# Supplementary Note: Heavy- and Light-Chain Mutations in an Antibody Fv Against a Bacillota Metallopeptidase Family Protein

The target is a metallopeptidase family protein from Bacillota, possibly one domain of it.

Target: MDFPSIERINEILDELAEELPPIFFEKLNLGIVLLDEMKRHPASQGDDLWILGEYTRGPIGNGIRLYYLSLKTVFNRLDEQSLVEKLRGVLRHEFRHHLEFLSGERGLEIEDEAFLKAYQNRKRPK

Starting antibody Fv, heavy then light, each chain numbered sequentially: VH: QVQLKESGPGLVAPSQSLSITCTVSGFSQRSGAVNWVRQPPGKGLEWLGMINVLDDTYYNSALKSRLSISKDNSKSQVFLKMNSLHTDDTARYYCARIGAVLRYYWGQGTTLTVSS VL: DIQMTQSPASLSASVGETVTITCRASGNIDDYLAWYQQKQGKSPQLLVYYAKNLADGVPSRFSGSGSGTQYSLKINSLQPEDFGSYYCQHYSLSSWTFGGGTKLEIK

The two are predicted to dock like this:
Amino acid sequence: MDFPSIERINEILDELAEELPPIFFEKLNLGIVLLDEMKRHPASQGDDLWILGEYTRGPIGNGIRLYYLSLKTVFNRLDEQSLVEKLRGVLRHEFRHHLEFLSGERGLEIEDEAFLKAYQNRKRPK
Amino acid sequence: QVQLKESGPGLVAPSQSLSITCTVSGFSQRSGAVNWVRQPPGKGLEWLGMINVLDDTYYNSALKSRLSISKDNSKSQVFLKMNSLHTDDTARYYCARIGAVLRYYWGQGTTLTVSS
Amino acid sequence: DIQMTQSPASLSASVGETVTITCRASGNIDDYLAWYQQKQGKSPQLLVYYAKNLADGVPSRFSGSGSGTQYSLKINSLQPEDFGSYYCQHYSLSSWTFGGGTKLEIK
Repeated sequence: MDFPSIERINEILDELAEELPPIFFEKLNLGIVLLDEMKRHPASQGDDLWILGEYTRGPIGNGIRLYYLSLKTVFNRLDEQSLVEKLRGVLRHEFRHHLEFLSGERGLEIEDEAFLKAYQNRKRPK
Repeated sequence: QVQLKESGPGLVAPSQSLSITCTVSGFSQRSGAVNWVRQPPGKGLEWLGMINVLDDTYYNSALKSRLSISKDNSKSQVFLKMNSLHTDDTARYYCARIGAVLRYYWGQGTTLTVSS
Repeated sequence: DIQMTQSPASLSASVGETVTITCRASGNIDDYLAWYQQKQGKSPQLLVYYAKNLADGVPSRFSGSGSGTQYSLKINSLQPEDFGSYYCQHYSLSSWTFGGGTKLEIK
């Protein structure tokens, strides 16, 4: 079973991104890019540990990078349905980092304005 | 398949307003952004602005005071409005989509002539 | 606002030659750069995304390179269908900026 082309993986990722609520894309101005590259994990002791995706933050914005050749190396034996589920997991893992970023910004706003009141309400005896 | 098609008035008098519609077909309505770009005859591409999935709008700073971008998701349409037209606004106007997964789609463009 | 300076503005070359078009960004754009080809009377067509990645169906004689603020498009062994205009573009989901363009003409 041949691993899908980069164009087919791009199509799958586009569909997976459409599953997410629009608010998840707040401040993700660099979007999601699928690179025709592979990225070895720094702790790799050979060809045994690969970075599939990463979340980036920087002066020009926030984005998600996915590595096509890393995905191909790790997932080369899956049927397409199983591959879609793995890709969903990879993409959502990177979005978890983005949501943590968004939560950090909102947490500061909440602390400055209303966080203590909401926090005190959650601490009421149950 | 994602497709974009621009429609507009073709010919408008100076000082009037422009309204161009981009009709988006296909499946990518919940992520990414729709952009407006123009190209005067024989000249380069000029970005005008965009509207994203959250209805945030961004504009070319040189043109910002004259531009408005809006959308109607129920009709899969994005609108460009430009006020106070000059003959220098004569150009081919394109809408273009970039998805959240950075894939690009361009319309064929529609020509606007501003002439008295 | 990022500005893109593209050079040369025009370029004459013969079939079989190799040409290079350059773009300089006014600040670091971290490879968020695309290259487009535009034939007379047609919409722009994507050639390269994220500085170095060929779009689907683009011949391997095209290649993108560069990083930071300096980027190039190289066309090896120029073919008759390669003549037209070329644009670089910095892109994001909040702004686009085009270079001034390069007209590539047959010598």

Every structure and binding effect below is computed; none has been measured in a laboratory.

## The light-chain edge and the acidic helix

The first candidate combines heavy Arg30→Asn, light Asn53→Leu and light Leu93→Met. In the starting design, heavy Arg30 (CDR-H1) hydrogen-bonds with target Glu18 through its own backbone, and its side chain reaches Glu18's backbone. Light Asn53 (CDR-L2) hydrogen-bonds to the backbone of target Asp36, while light Leu93 (CDR-L3) lies against target Asn29 and pairs with it backbone to backbone. Together, the three mutations likely disfavor complex formation, so the starting design remains the working design. Asn30 and Met93 keep their predecessors' contacts, but Leu53 trades its hydrogen bond for contact with target Leu35, and light Tyr49 loses its bond to the backbone of target Leu34. Fewer polar contacts may explain the decline, though the mutations cannot be separated.

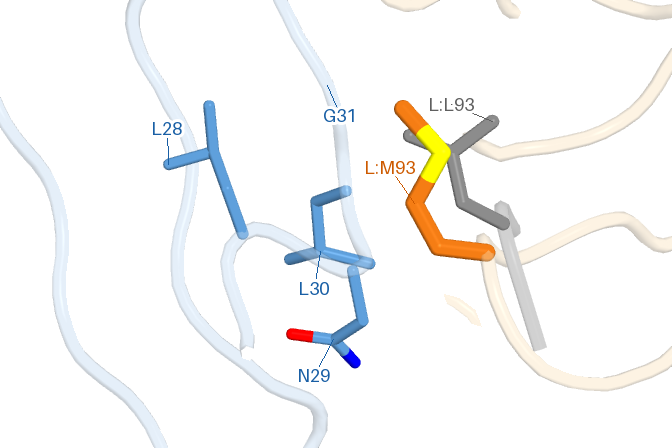
Light Leu93→Met near target Leu28, Asn29, Leu30 and Gly31, with the old side chain in gray, the new one in orange and target residues in blue. Throughout, dashed lines are the polar contacts of just the one model drawn; the text goes by what most predictions agree on, which may be fewer bonds.

Next come heavy Arg103→Lys in CDR-H3 and light Ile29→Val in CDR-L1. Arg103 forms salt bridges with target Glu7 and Asp14 and lies along Asn10 and Glu11; light Ile29 only grazes target Ile60. When placed in the working design, this pair is predicted to shift binding unfavorably, and neither mutation is kept. Lys103 forms no salt bridge and merely brushes Asn10 and Glu11, while Val29 sits much as Ile29 did. The lost charge pairing is a plausible cause, although the two mutations are tested only together.

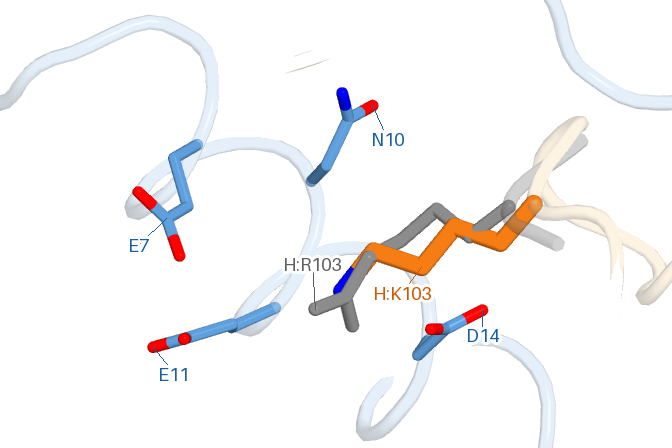
Heavy Arg103→Lys beside target Glu7, Asn10, Glu11 and Asp14.

## The Pro22 and Phe25 patch

Heavy Val53→His is tried alone. Val53, in CDR-H2, rests against target Pro22. Once His53 is considered, binding is expected to stay about level with the working design, which is left unchanged. The histidine side chain hydrogen-bonds to Pro22's backbone and also covers target Phe25. Elsewhere, heavy Arg30 gains a bond to the backbone of target Leu20, but heavy Ser31 loses its backbone bond to Glu18 and light Tyr32 leaves Ile60. The gains and losses may roughly cancel.

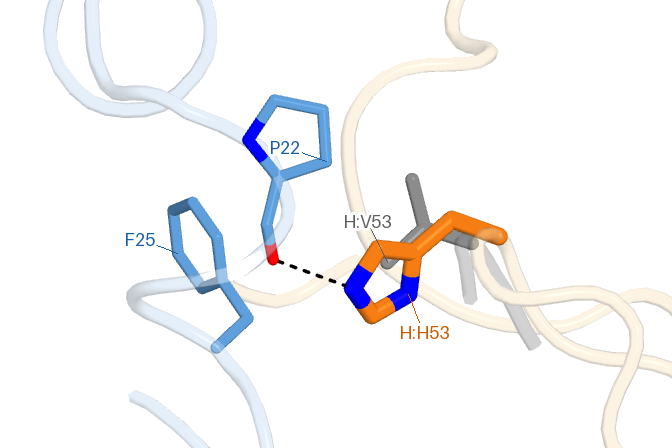
Heavy Val53→His against target Pro22 and Phe25.

The following candidate again carries heavy Val53→His, now with heavy Ala100→Ile and light Ser92→Asn. Ala100, in CDR-H3, touches target Phe25 and pairs with Ile32 backbone to backbone; light Ser92 skims Asn29 and Leu30. What this trio does to predicted binding, relative to the working design, is improve it, and all three mutations are carried forward. His53 makes the same contacts as before. Ile100 keeps the Ile32 pairing and reaches Leu28 as well as Phe25, while Asn92 still only skims the target. The larger nonpolar side chain may suit this greasy patch, but the trio does not isolate its share.

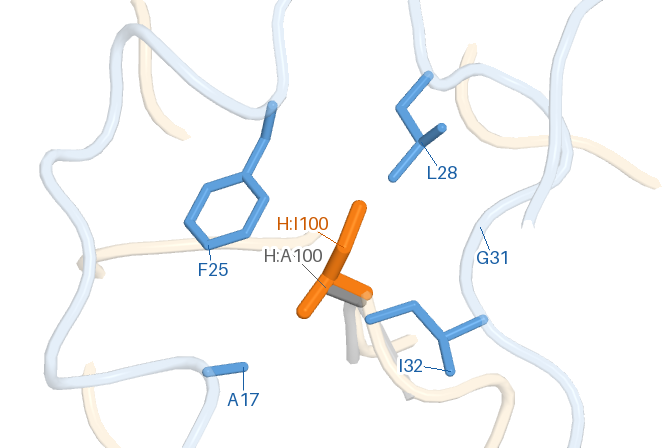
Heavy Ala100→Ile among target Ala17, Phe25, Leu28, Gly31 and Ile32.

## The Asp36 loop, the central strand and Asp14

Two light-chain mutations follow: Asp30→Asn in CDR-L1 and Asn53→Asp in CDR-L2. In the working design, Asp30 rests on target Ile60, and Asn53 hydrogen-bonds with Glu37 and with the backbone of Asp36. The candidate carrying both is predicted to underperform the working design by a large margin, and neither is kept. The model finds no dependable placement, so there are no new contacts to read. Asp53 would bring negative charge towards two acidic target residues, a plausible source of repulsion, but Asp30→Asn may contribute too.

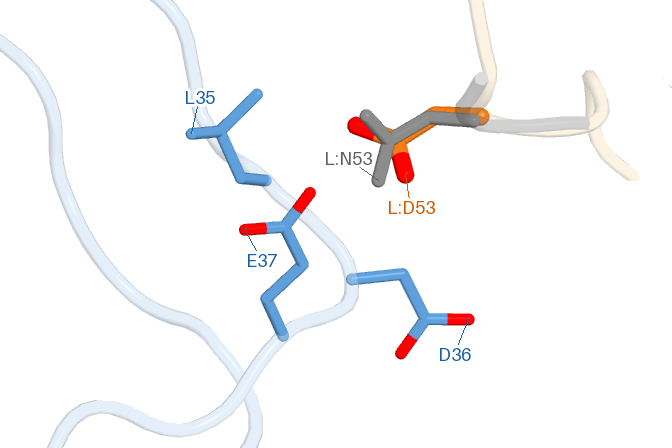
Light Asn53→Asp near target Leu35, Asp36 and Glu37.

Heavy Leu102→Phe and light Tyr32→Phe are paired next. Leu102, in CDR-H3, lies against target Gly31 and shares a backbone-to-backbone hydrogen bond with Ile32; light Tyr32, in CDR-L1, covers Leu30. The double variant's engagement with the target likely fades, and sharply, so the working design stands. Its predicted arrangement is too uncertain to yield contacts. Phenylalanine's bulk at heavy 102 may crowd the strand, but the light-chain mutation, which removes a hydroxyl, cannot be excluded.

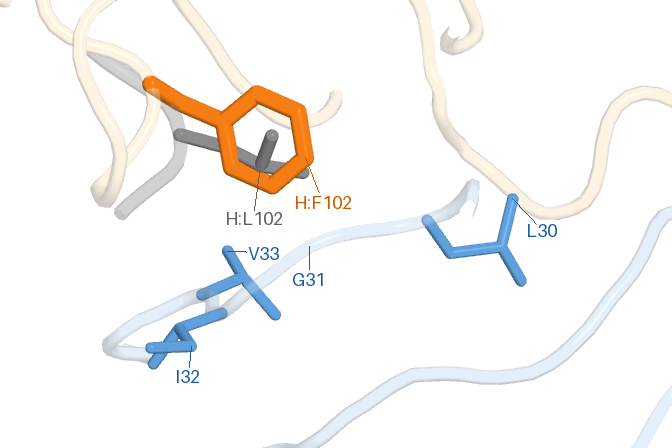
Heavy Leu102→Phe beside target Leu30, Gly31, Ile32 and Val33.

Heavy Gly99→Lys is a single mutation in CDR-H3, where glycine has no steady contact with the target. It likely leaves complex formation about unaffected, and the working design keeps Gly99. Lys99 does find a partner, forming a salt bridge with target Asp14 and lying against it. The opposite charges suit each other, yet the contacts do not show why the prediction stays level.

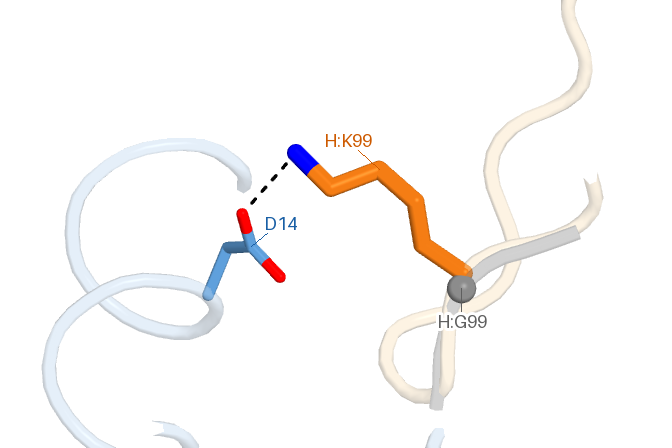
Heavy Gly99→Lys and target Asp14.

## Glu18, the Ile60 loop and the central strand

The next candidate joins heavy Ser31→Ile and light Lys52→Tyr. Ser31, in CDR-H1, hydrogen-bonds with target Glu18 and touches Phe25; light Lys52, in CDR-L2, makes only marginal contact with Glu37. When placed in the working design, the pair is predicted to shift binding very unfavorably, and both mutations are dropped. No trustworthy pose emerges. An isoleucine side chain cannot hydrogen-bond with Glu18, which may matter here, though the share due to Tyr52 is unknown.

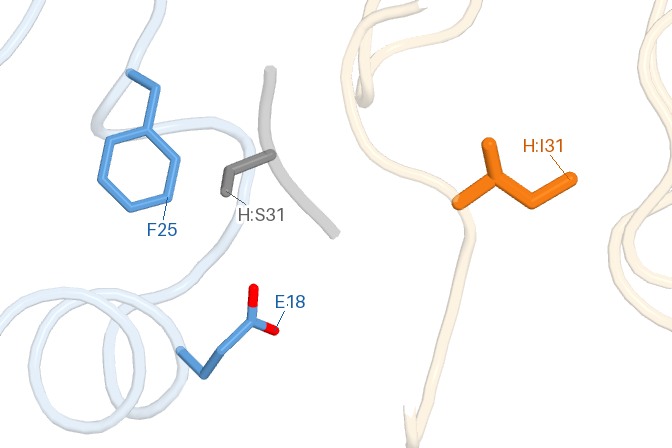
Heavy Ser31→Ile, laid onto the earlier design's pose, near target Glu18 and Phe25.

Light Asn28→Pro, in CDR-L1, changes a residue that lightly brushes target Ile60. Once this mutation is considered, binding is expected to stay about level with the working design, which does not take it up. Pro28 brushes Ile60 in the same slight way, so a small effect is unsurprising at a position that contributes so little contact.

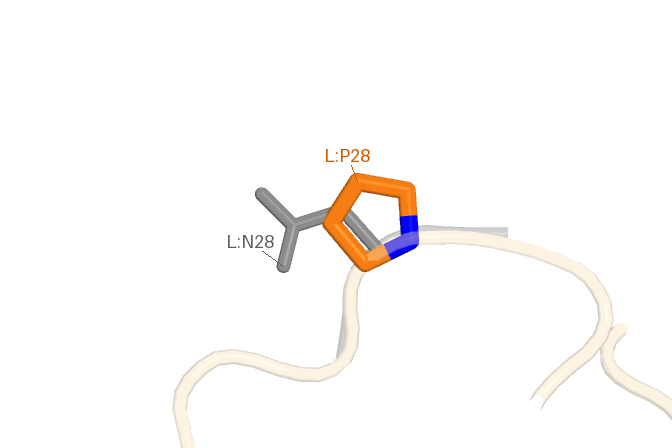
Light Asn28→Pro, with no target residue close enough to be drawn.

Three mutations arrive together: heavy Ser28→Glu, heavy Leu102→Gln and light Asn53→His. Ser28, in CDR-H1, hydrogen-bonds with target Glu18 and rests on it; Leu102 and Asn53 have the roles already described. What the trio does to predicted binding, relative to the working design, is essentially nothing, and none is retained. Glu28 loses steady contact, plausibly because it shares Glu18's negative charge. Gln102 keeps the Ile32 pairing, reaches the backbone of Leu30 and touches Val33. His53 lies over Leu35, Asp36 and Glu37 and still hydrogen-bonds with Glu37. Heavy Arg30 and Ser31 also gain backbone bonds to Glu18.

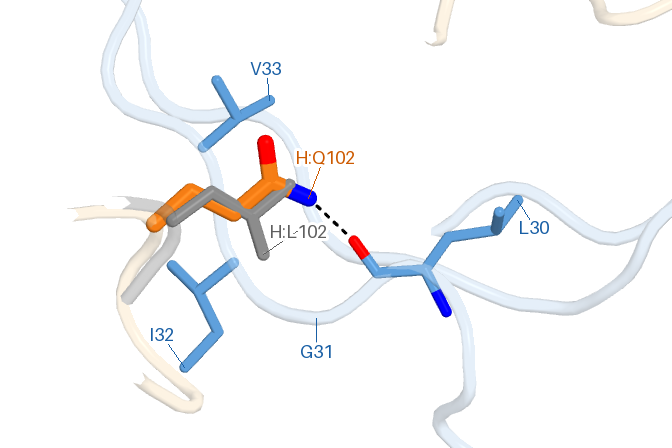
Heavy Leu102→Gln beside target Leu30, Gly31, Ile32 and Val33.

Another set combines heavy Ile100→Leu, heavy Val101→Pro and light Tyr49→Phe. Ile100 touches target Phe25 and Leu28 and pairs with Ile32's backbone; Val101 nestles against Leu13, Asp14 and Ile32; light Tyr49, a framework residue, covers Val33 and hydrogen-bonds to Leu34's backbone. The candidate carrying all three is predicted to underperform the working design heavily, and the working design is unchanged. With no reliable pose, the contacts offer no explanation. Proline's rigidity may disturb the CDR-H3 loop, but the other two changes remain possible contributors.

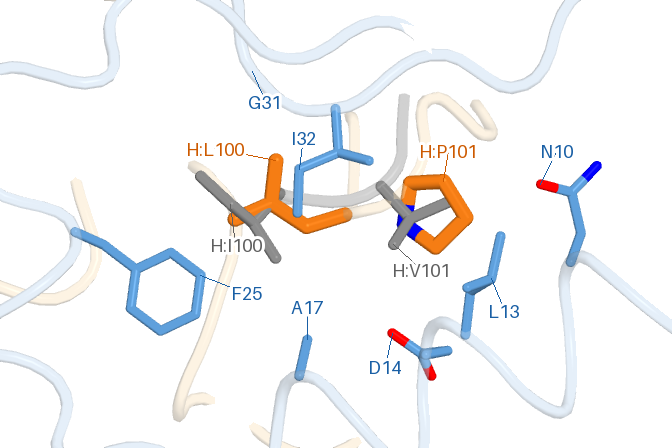
Heavy Val101→Pro and Ile100→Leu near target Asn10, Leu13, Asp14, Ala17, Phe25, Gly31 and Ile32.

## From Glu18 to Pro22, and back to Asp14

This candidate brings heavy Arg30→Asn together with two reversions, heavy His53→Val and Ile100→Ala. Arg30 now has a salt bridge with target Glu18, side-chain bonds to the backbones of Glu18 and Leu20, and contact with Pro22. The triple variant's predicted engagement likely remains about steady, and the working design keeps Arg30, His53 and Ile100. Asn30 still bonds with Glu18, Val53 touches only Pro22, and Ala100 gives up Leu28. Light Tyr49 and Tyr50 also lose contacts, but heavy Arg97 gains a salt bridge with Glu18, which may compensate for the charge lost at position 30. The level result leaves the separate value of His53 and Ile100 uncertain.

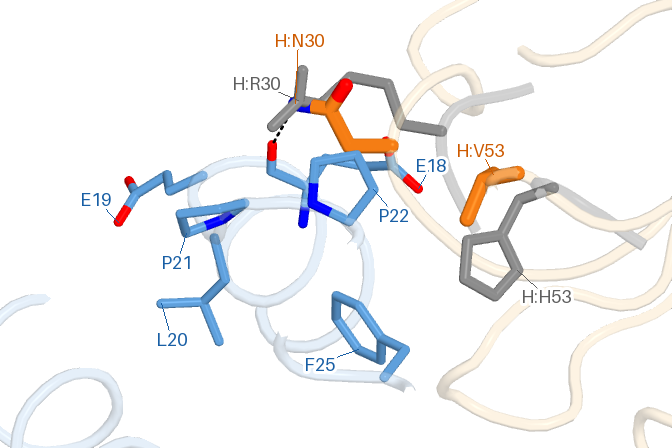
Heavy Arg30→Asn and His53→Val near target Glu18, Glu19, Leu20, Pro21, Pro22 and Phe25.

Heavy Arg30→Lys is then paired with heavy Tyr104→Phe, at a CDR-H3 position without steady target contact. The pair likely favors complex formation, and both mutations enter the working design. Curiously, Lys30 only grazes Glu18, Pro22 and Phe25, Phe104 remains out of contact, and light Tyr50 loses its packing against Arg65. Lysine preserves the positive charge near Glu18, but the contacts do not explain the gain.

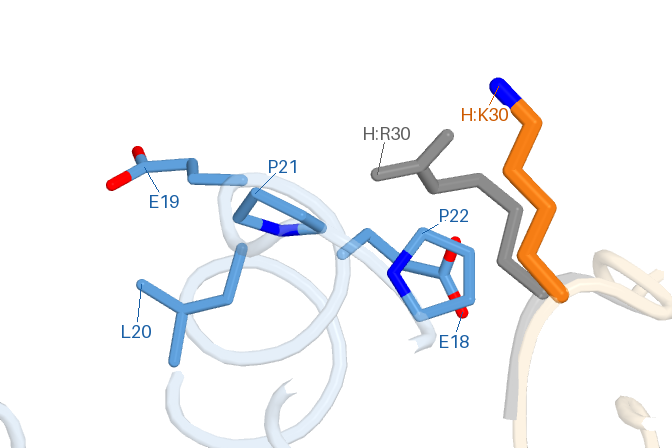
Heavy Arg30→Lys near target Glu18, Glu19, Leu20, Pro21 and Pro22.

Heavy Gly99→Lys returns, now alongside Lys30 and Phe104; Gly99 still lacks steady target contact. When placed in this working design, the mutation is predicted to shift binding favorably, and it is kept. Lys99 again forms a salt bridge with Asp14, a natural match of charges. Lys30 now settles against Glu18, while Val101 moves off Asp14. Why the same mutation helps here but not earlier is not settled by the contacts.

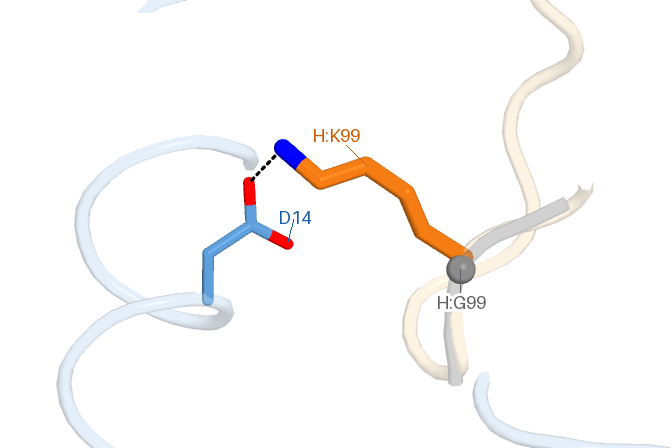
Heavy Gly99→Lys and target Asp14 in the updated working design.

Heavy Leu102→Val trims a side chain that touches target Gly31 and Val33 while its backbone pairs with Ile32. Once Val102 is considered, binding is expected to stay about level with the working design, which retains leucine. Val102 keeps Gly31 and the Ile32 pairing but loses Val33. Heavy Val101 regains Asp14, light Tyr32 regains Ile60 and light Tyr49 regains Val33, which may offset the smaller side chain.

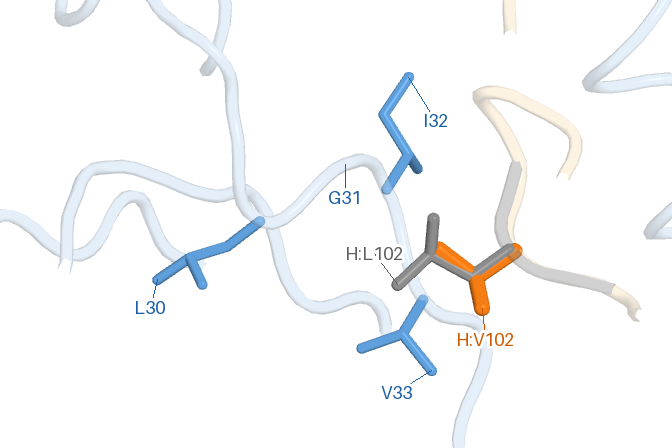
Heavy Leu102→Val beside target Leu30, Gly31, Ile32 and Val33.

The best design overall therefore carries heavy Arg30→Lys, Val53→His, Gly99→Lys, Ala100→Ile and Tyr104→Phe, with light Ser92→Asn. It is predicted to bind far better than the starting design, through a confidently modelled interface.

Final design, heavy then light: VH: QVQLKESGPGLVAPSQSLSITCTVSGFSQKSGAVNWVRQPPGKGLEWLGMINHLDDTYYNSALKSRLSISKDNSKSQVFLKMNSLHTDDTARYYCARIKIVLRFYWGQGTTLTVSS VL: DIQMTQSPASLSASVGETVTITCRASGNIDDYLAWYQQKQGKSPQLLVYYAKNLADGVPSRFSGSGSGTQYSLKINSLQPEDFGSYYCQHYNLSSWTFGGGTKLEIK

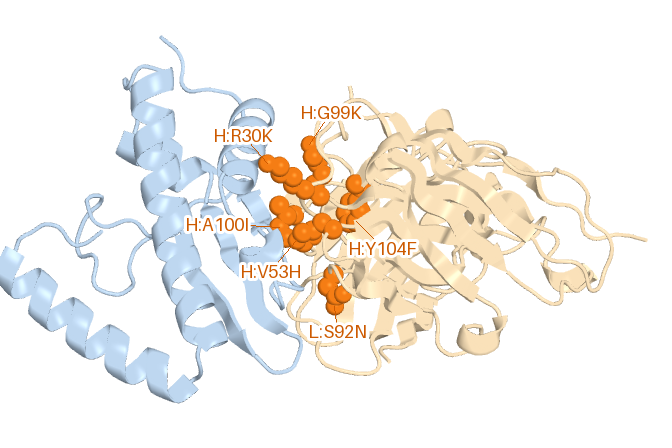
The whole final complex, with the target pale blue, the binder pale orange and the side chains that differ from the start shown as orange spheres.

## What this target wants from a binder

The predictions favor positive charge from CDR-H3 towards the target's acidic helix: lysine at heavy 99 and arginine at heavy 103, both meeting Asp14. The lysine's benefit depends on its surroundings, and the case against lysine at 103 comes from a paired test. Lysine at heavy 30 also belongs to an improved pair, while small, polar Ser31 suits Glu18 and Phe25.

Around Pro22, Phe25 and Ile32, the models favor nonpolar contact from heavy 100 to 102, with backbone pairing to Ile32. Histidine at 53 and isoleucine at 100 fit, but their individual value is unproven. Position 102 tolerates valine, and glutamine in a trio; phenylalanine there and proline at 101 are best avoided, with the caution that each was tested in company.

On the light chain, Tyr32, Tyr49 and Tyr50 supply aromatic contact, and Leu93 pairs with Asn29. Position 53 favors a neutral polar side chain facing Asp36 and Glu37: asparagine serves, and histidine is tolerated in a trio. Added negative charge there looks risky, though that warning too rests on a combined test.